Scientist: The target is a 4Fe-4S ferredoxin-type domain-containing protein from Candidatus Thermoplasmatota: MKKDYEEGEIKITIDLDKCTGTGECAVACPVEIFEVVDGKAVCKNVGECIECCACVNACPNSAIEHTSC

The starting binder is a nanobody: QVQLVESGGGLVQAGGSLRLSCAASGSTEGALSMGWYRQAPGKQRELVAVIIRGEYIYYADSVEGRSTISSDNAKNTVYLQLSSLKPEDTAVYYCNARFLNEEEPGEVDEYWGQGTQVTVSS

Here is the predicted structure of the unmutated complex.
């Protein structure tokens, strides 16, 4: 099951079946738009994203997809 | 606990180069990210470059093509080489390290250095 978070031309998708909730995306994001809720990553404030792709590259399970990455 | 100490800043003429160093006291083993930020007078702190898991590197658009971030794990040191420096690069440069918090997933265990001043004159 995948969850989409979208603002403007940026879409971030979290694959909840792959996500283990260890928090790498939240820690890696320099604008801190991720958090861990109930053992799964969630995204907030997508509009603050700087498109650095740190979240995609930090996730050990490749659970995050990003339109700019 | 980790302490970060930056060095290598100074006054340089436009077109010049500097190499900034960030020495860690304590182990940076297991750091998710190591990176450099900068803050110019009257502006917000901004990301300059970051290494994720010692592998993925991102550069801010403002320094892409003019900067290189690297690390020496044996010395617990991260470097930022800046070249083709412009007056707009004048700022305090801060080293940053971020760790996973095993007890609170998603919480950031974050450490900052004191900063090193880079001043680029025309």
């Amino acid at each position: 099951m995948k969850k989409d978070y979208e603002e403007g031309e940026i879409k971030i998708t979290i694959d909840l079946d792959k996500c283990t909730g260890t928090g790498e995306c939240a820690v890696a994001c320099p604008v801190e738009i991720f958090e861990v809720v109930d053992g799964k990553a969630v995204c907030k404030n997508v509009g603050e994203c700087i498109e650095c792709c740190a979240c995609v590259n930090a996730c050990p399970n490749s659970a995050i997809e990003h339109t700019s990455c | 606990q980790v302490q970060l100490v930056e060095s290598g800043g100074g006054l340089v003429q436009a077109g010049g180069s500097l190499r900034l160093s960030c020495a860690a006291s304590g182990s940076t083993e297991g750091a998710l990210s190591m990176g450099w930020y900068r803050q110019a007078p009257g502006k917000q702190r901004e990301l300059v470059a970051v290494i994720i898991r010692g592998e993925y590197i991102y550069y801010a658009d403002s320094v892409e093509g003019r900067s290189t971030i690297s690390s020496d794990n044996a010395k617990n040191t991260v470097y930022l080489q800046l070249s083709s420096l412009k007056p707009e690069d004048t700022a305090v440069y801060y080293c940053n390290a971020r760790f996973l918090n095993e007890e609170e997933p998603g919480e950031v265990d974050e450490y900052w250095g004191q900063g090193t001043q880079v001043t680029v004159s025309s």

Where do they meet?

Colleague: On target loops and helices around Thr22 to Val36 and Cys52 to Ala58. All three binder CDR loops take part, and framework Leu47 rests on target Pro30. Numbering is sequential along each chain, not by antibody convention. Every structure and effect here is computed, with no lab measurement behind it.

Scientist: Binder Leu32 in CDR1 touches target Glu24, Val27 and Ala28, Ile52 in CDR2 touches target Ala54 and Ala58, and Phe99 in CDR3 grazes target Val27. With L32R+I52R+F99L, is binding tightened or loosened?

Colleague: Greatly loosened, by the look of the prediction. No reliable pose emerges. Long, charged arginines may suit these largely nonpolar patches poorly, though no replacement is isolated.

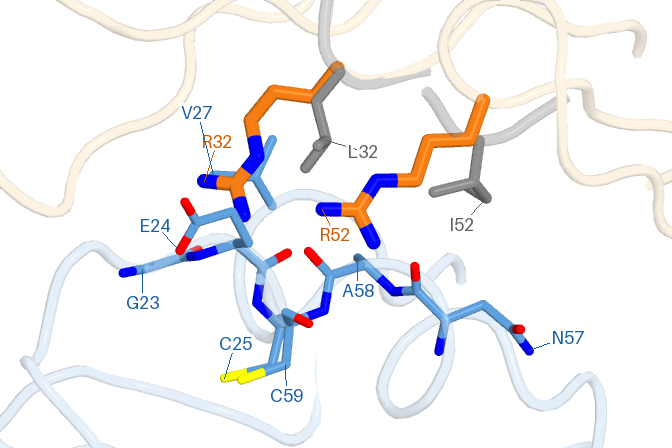
L32R and I52R overlaid on the earlier pose near target Glu24, Val27 and Ala58, with old side chains gray, new ones orange and target residues blue. In every panel, a dashed line is a polar contact in that particular model; the text counts only contacts that most of the models share.

Scientist: Explain briefly how F99M alone, at that glancing contact with target Val27, changes binding.

Colleague: It erodes predicted binding. Met99 has no lasting target contact, although binder Tyr58 gains target Ile50 and binder Glu110 no longer sits near the like-charged target Glu32. The contacts don't readily explain the decline.

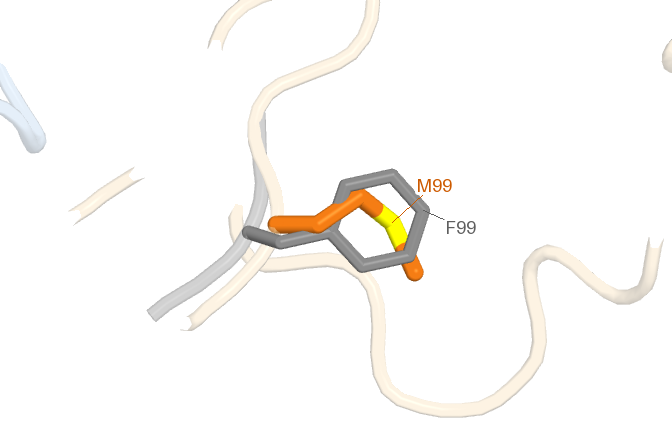
F99M, with the old binder overlaid on the new pose and no target residue close enough to draw.

Scientist: Binder Val108 in CDR3 also meets target Val27. How's binding affected by V108Q?

Colleague: Very negatively, in the prediction, with no dependable placement. A polar amide is probably a poor partner for that hydrophobic valine.

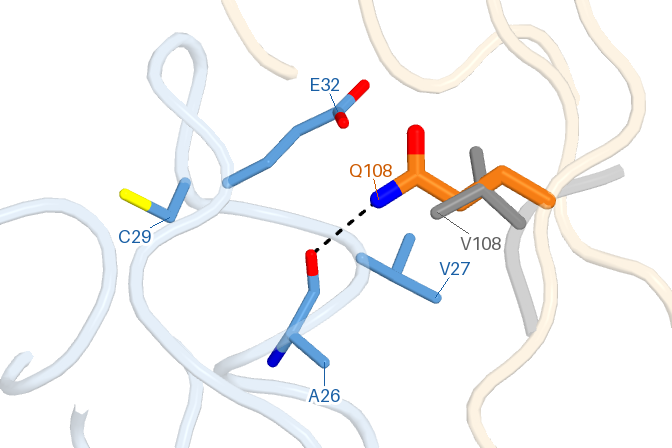
V108Q beside target Ala26, Val27, Cys29 and Glu32.

Scientist: Binder Gly106 in CDR3 skims target Thr22, Gly23, Ala26 and Val36. Is the G106E variant going to bind worse?

Colleague: Yes, far worse, as modelled. The pose becomes uncertain. Glutamate may crowd a close approach or restrict a backbone shape that glycine allows.

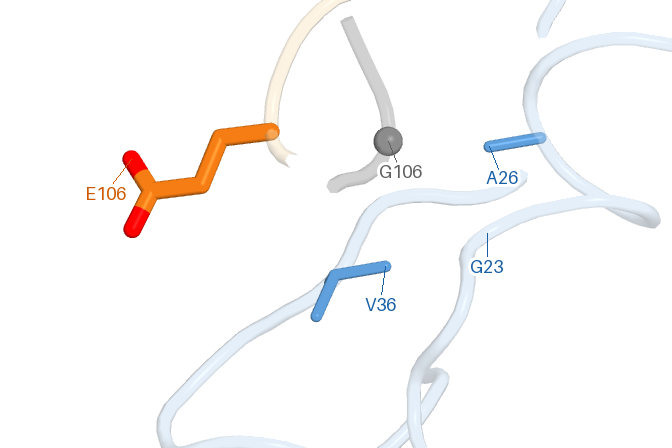
G106E overlaid on the earlier pose near target Gly23, Ala26 and Val36.

Scientist: In CDR2, Arg53 forms a salt bridge with target Glu24 and hydrogen-bonds to target Ala58's backbone. Binder Tyr56 hydrogen-bonds to target Cys52's backbone and lies against target Cys53 and Asn57. Is R53K+Y56T+F99L, which also alters that light Val27 contact, neutral for binding?

Colleague: No, it's predicted to be highly detrimental, leaving no convincing pose. Disturbing both backbone hydrogen bonds could be responsible, but the effects can't be separated.

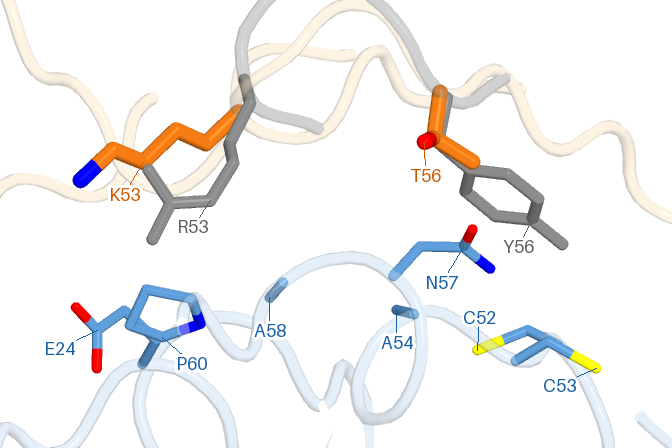
R53K and Y56T overlaid on the earlier pose near target Glu24, Cys52, Asn57 and Ala58.

Scientist: With Y56L alone, replacing that ring against target Cys53 and Asn57, is binding tightened or loosened?

Colleague: Much loosened, going by the prediction, and the binder can't be placed with confidence. Leucine is hydrophobic but has neither the flat ring nor the hydroxyl, so one or both probably matter.

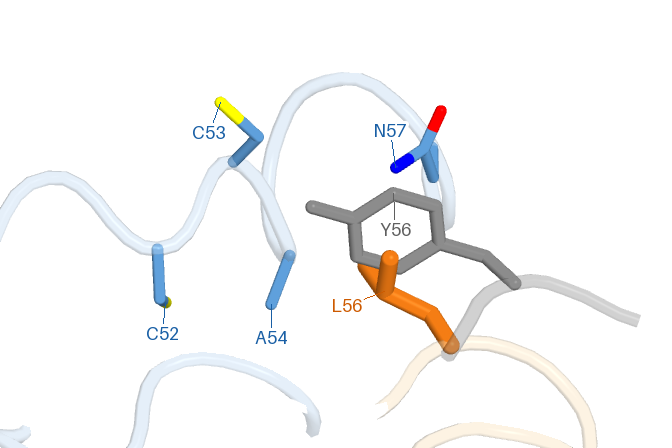
Y56L beside target Cys52, Cys53, Ala54 and Asn57.

Scientist: In CDR3, Glu104 has no stable target contact, while Val108 rests on target Val27. Explain how E104R+V108P changes binding.

Colleague: It boosts predicted binding, so this variant replaces the start as the parent sequence. Pro108 keeps the Val27 contact, Arg104 makes no lasting one, and binder Pro105 loses target Thr22. Proline may stiffen the loop while staying nonpolar, and arginine may complement the acidic target from a distance. Neither can be credited alone.

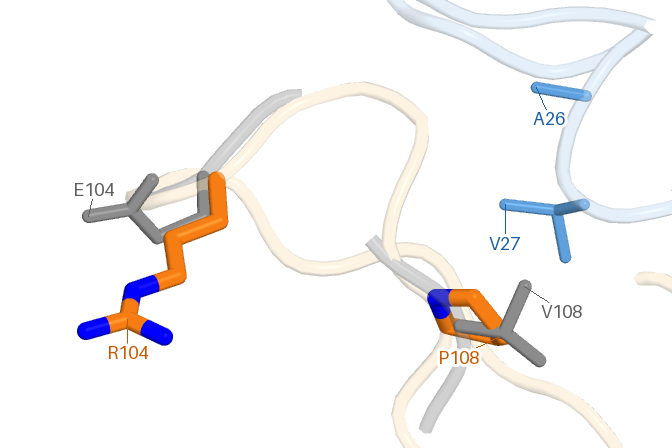
V108P and E104R, shown with target Ala26 and Val27.

Scientist: Binder Leu32 covers target Glu24, Val27 and Ala28, binder Ile52 covers target Ala54 and Ala58, and Ile57 in CDR2 has no steady partner. How's binding affected by L32V+I52V+I57R?

Colleague: Positively, as computed, and all three join the parent sequence. Both valines keep those contacts, Val52 adds target Asn57, and Arg57 stays unengaged. Binder Arg53 loses its salt bridge, and binder Leu100 loses target Val27. Smaller side chains may seat better against the helices, or the added positive charge may help.

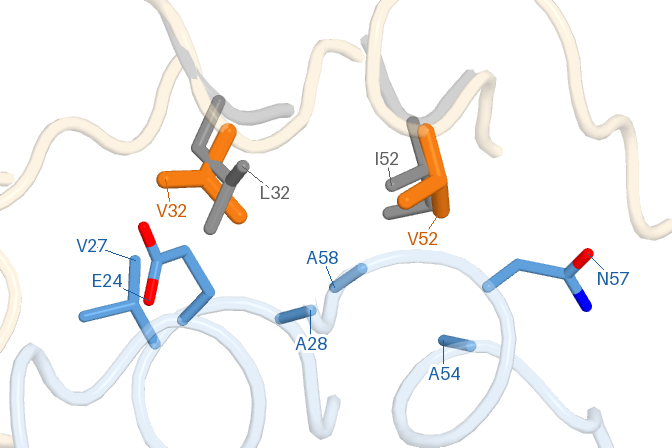
L32V and I52V among target Glu24, Val27, Ala28, Ala54, Asn57 and Ala58.

Scientist: Binder Tyr56 now lies against target Cys52, Cys53 and Asn57, keeping its hydrogen bond. Is the Y56T variant going to bind worse?

Colleague: Yes, far worse, by prediction. Threonine reaches only target Asn57. Binder Arg53 regains its salt bridge but loses its backbone bond, while binder Val32 and Val52 lose target Glu24 and Asn57 respectively. Threonine seems too short to span this patch.

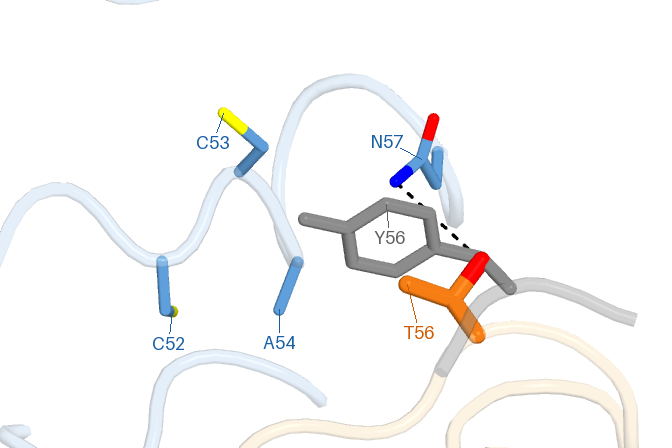
Y56T beside target Cys52, Cys53, Ala54 and Asn57.

Scientist: In CDR3, Phe99 brushes target Val27 and Leu100 leans on target Glu24. Is F99A+L100Y neutral as far as binding goes?

Colleague: No, it's computed to be strongly detrimental. Ala99 still brushes Val27, but Tyr100 shifts to target Thr22. Binder Arg98 stops packing against target Val27, though Arg53's salt bridge returns. Redistributing bulk between these neighbours may distort CDR3.

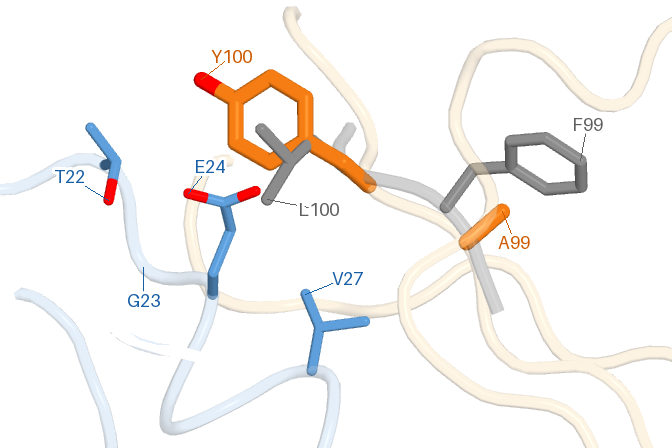
L100Y and F99A near target Thr22, Gly23, Glu24 and Val27.

Scientist: Binder Tyr56 holds the target's Cys52 patch, and binder Pro108 meets target Val27. With Y56V+P108E, is binding tightened or loosened?

Colleague: Sharply loosened, the prediction suggests, with no trustworthy pose. Either replacement could be responsible, since losing the tyrosine and making position 108 polar have each hurt alone.

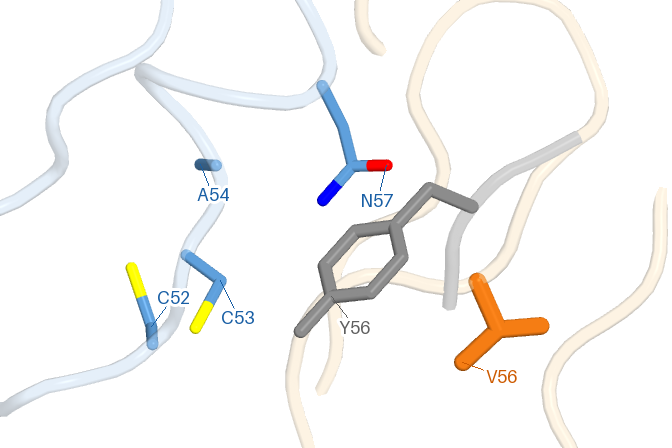
Y56V overlaid on the earlier pose near target Cys52, Cys53 and Asn57.

Scientist: Binder Val52 sits against target Ala54, Asn57 and Ala58, and binder Leu100 against target Glu24. Explain how V52Q+L100Y changes binding.

Colleague: It severely erodes predicted binding, and no clear arrangement emerges. Glutamine may be too long and polar for the alanine patch, and tyrosine too bulky at 100, but their shares are unknown.

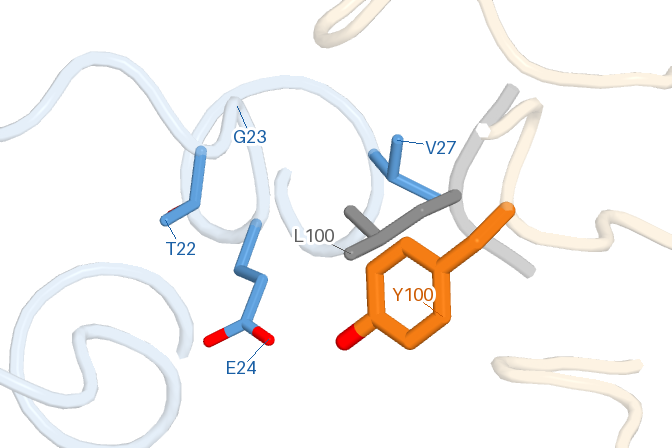
L100Y near target Thr22, Gly23, Glu24 and Val27.

Scientist: Binder Ser33 in CDR1 has no consistent target contact. How's binding affected by S33T?

Colleague: Positively, in the model, so it enters the parent sequence. Thr33 now touches target Ala28. Its extra methyl group probably fills a small gap while the hydroxyl is retained.

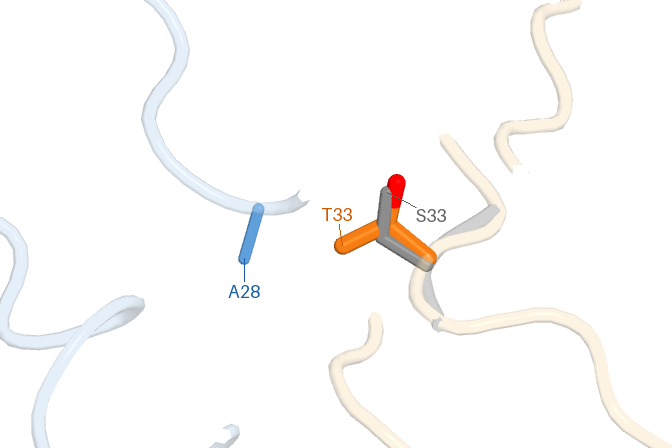
S33T beside target Ala28.

Scientist: Binder Gly106 lightly contacts target Thr22, Gly23, Ala26, Val27 and Val36. Is the G106D variant going to bind worse?

Colleague: Yes, it's expected to. Asp106 meets target Glu35 and Val36 and hydrogen-bonds to the latter's backbone, while binder Leu100 gains target Gly23. Losing glycine's backbone freedom may outweigh these gains, and the nearby acid could add repulsion.

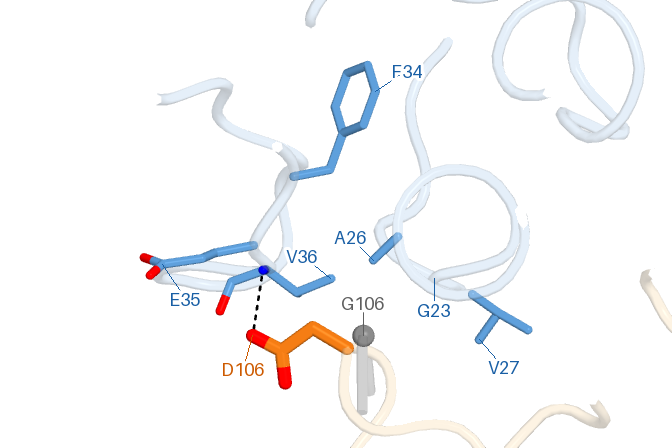
G106D near target Gly23, Ala26, Glu35 and Val36.

Scientist: Is Y56S, at the binder tyrosine spanning target Cys52, Cys53 and Asn57, a neutral change?

Colleague: No, it's predicted to be very detrimental. Serine keeps only Asn57, and binder Arg53 loses both its bond to target Ala58 and a contact with target Pro60. A hydroxyl apparently isn't enough without the ring's reach and surface.

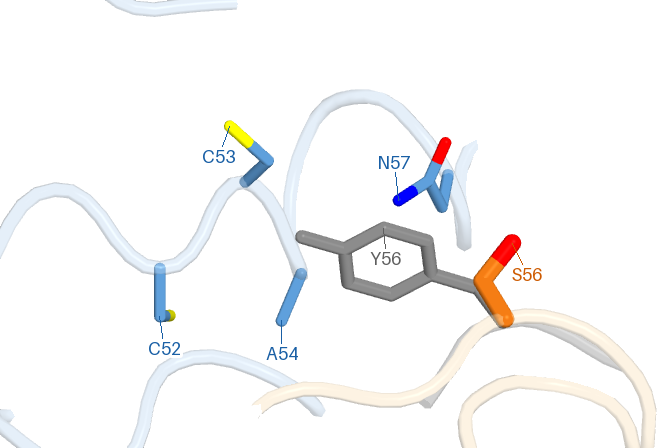
Y56S beside target Cys52, Cys53, Ala54 and Asn57.

Scientist: With G106F, putting a ring where the binder's glycine skims target Gly23, Val36 and their neighbours, is binding tightened or loosened?

Colleague: Loosened, by the look of the model. Phe106 touches target Gly21, Gly23, Ala26, Glu35, Val36 and Ala41. Binder Leu100 gains target Gly23, but binder Pro105 loses target Val36. An uncharged replacement hurts too, so loop shape may matter more than added contact.

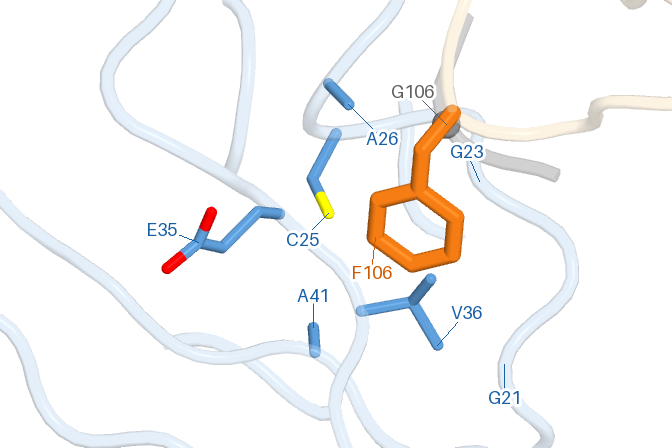
G106F among target Gly21, Gly23, Ala26, Glu35, Val36 and Ala41.

Scientist: Binder Tyr58 in CDR2 rests on target Ile50 and Cys52. Explain how Y58H+G106A, which also replaces that lightly touching glycine, changes binding.

Colleague: It erodes modelled binding. His58 keeps Cys52 and hydrogen-bonds to its backbone but loses Ile50, while Ala106 meets target Glu35 and Val36. Binder Tyr56 stops packing against Cys52, and binder Arg98 loses its salt bridge to target Glu32. Those losses may outweigh the gains, and either replacement could cause them.

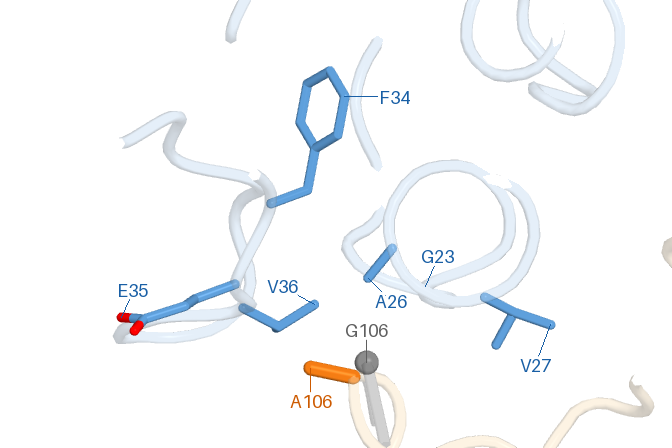
G106A near target Gly23, Ala26, Glu35 and Val36.

Scientist: Take the same two binder positions, plus Leu100 on target Glu24. How's binding affected by Y58G+L100R+G106S?

Colleague: Very negatively, as predicted. Gly58 only grazes target Cys52. Arg100 touches target Thr22 and Glu24, bonding to Thr22's backbone, and Ser106 touches target Glu35, bonding to target Val36's backbone. Binder Tyr37 gains target Pro30, and binder Leu47 gains target Ile50 and Cys52. Yet the same Tyr56 packing and Arg98 salt bridge disappear. New hydrogen bonds seemingly can't offset a missing ring and an altered CDR3.

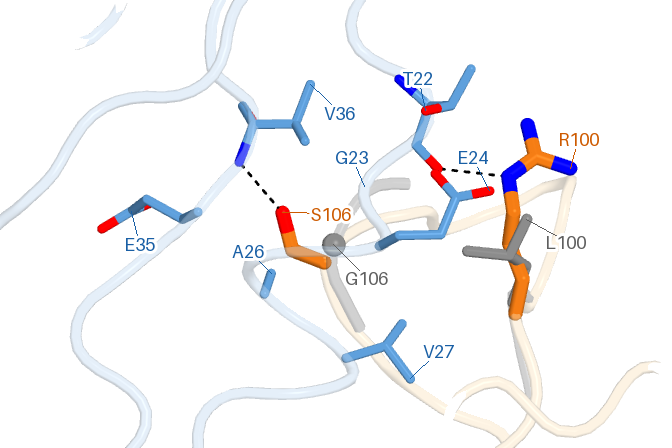
L100R and G106S near target Thr22, Glu24, Glu35 and Val36.

Scientist: Which sequence comes out best overall?

Colleague: The parent sequence carrying L32V+S33T+I52V+I57R+E104R+V108P, predicted to bind far better than the start, with a confidently modelled interface: QVQLVESGGGLVQAGGSLRLSCAASGSTEGAVTMGWYRQAPGKQRELVAVIVRGEYRYYADSVEGRSTISSDNAKNTVYLQLSSLKPEDTAVYYCNARFLNEERPGEPDEYWGQGTQVTVSS

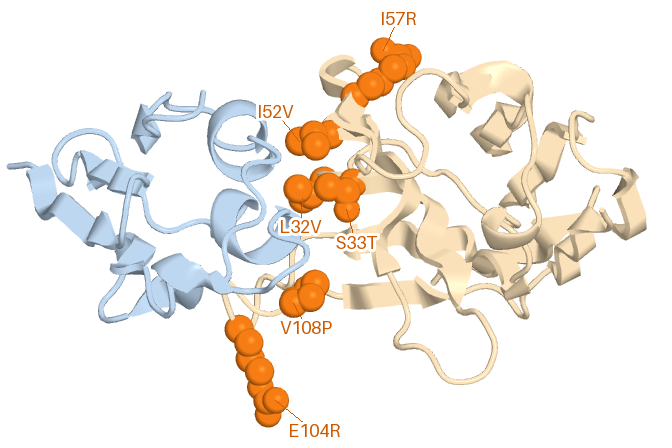
The whole final complex, with the target pale blue, the binder pale orange and side chains that differ from the start as orange spheres.

Scientist: So what does this target want from a binder?

Colleague: The predictions favor compact side chains against its helices: valines at binder positions 32 and 52, and threonine at 33. They strongly favor Tyr56 on the target's Cys52 patch, with binder Tyr58 alongside. The best design also keeps binder Arg53 bonded to target Ala58's backbone, and binder Arg98 bonded to the backbone of target Val27 and Cys29 while pairing with target Glu32.

In CDR3, they favor keeping Phe99, Gly106 and probably Leu100, with a small nonpolar residue such as proline at 108. Arginines at 57 and 104 may help from outside the contact surface, though neither is tested alone. They disfavor shortening Tyr56, placing long polar side chains at 108 and probably at 32 or 52, and giving position 106 a side chain, even one that adds contacts.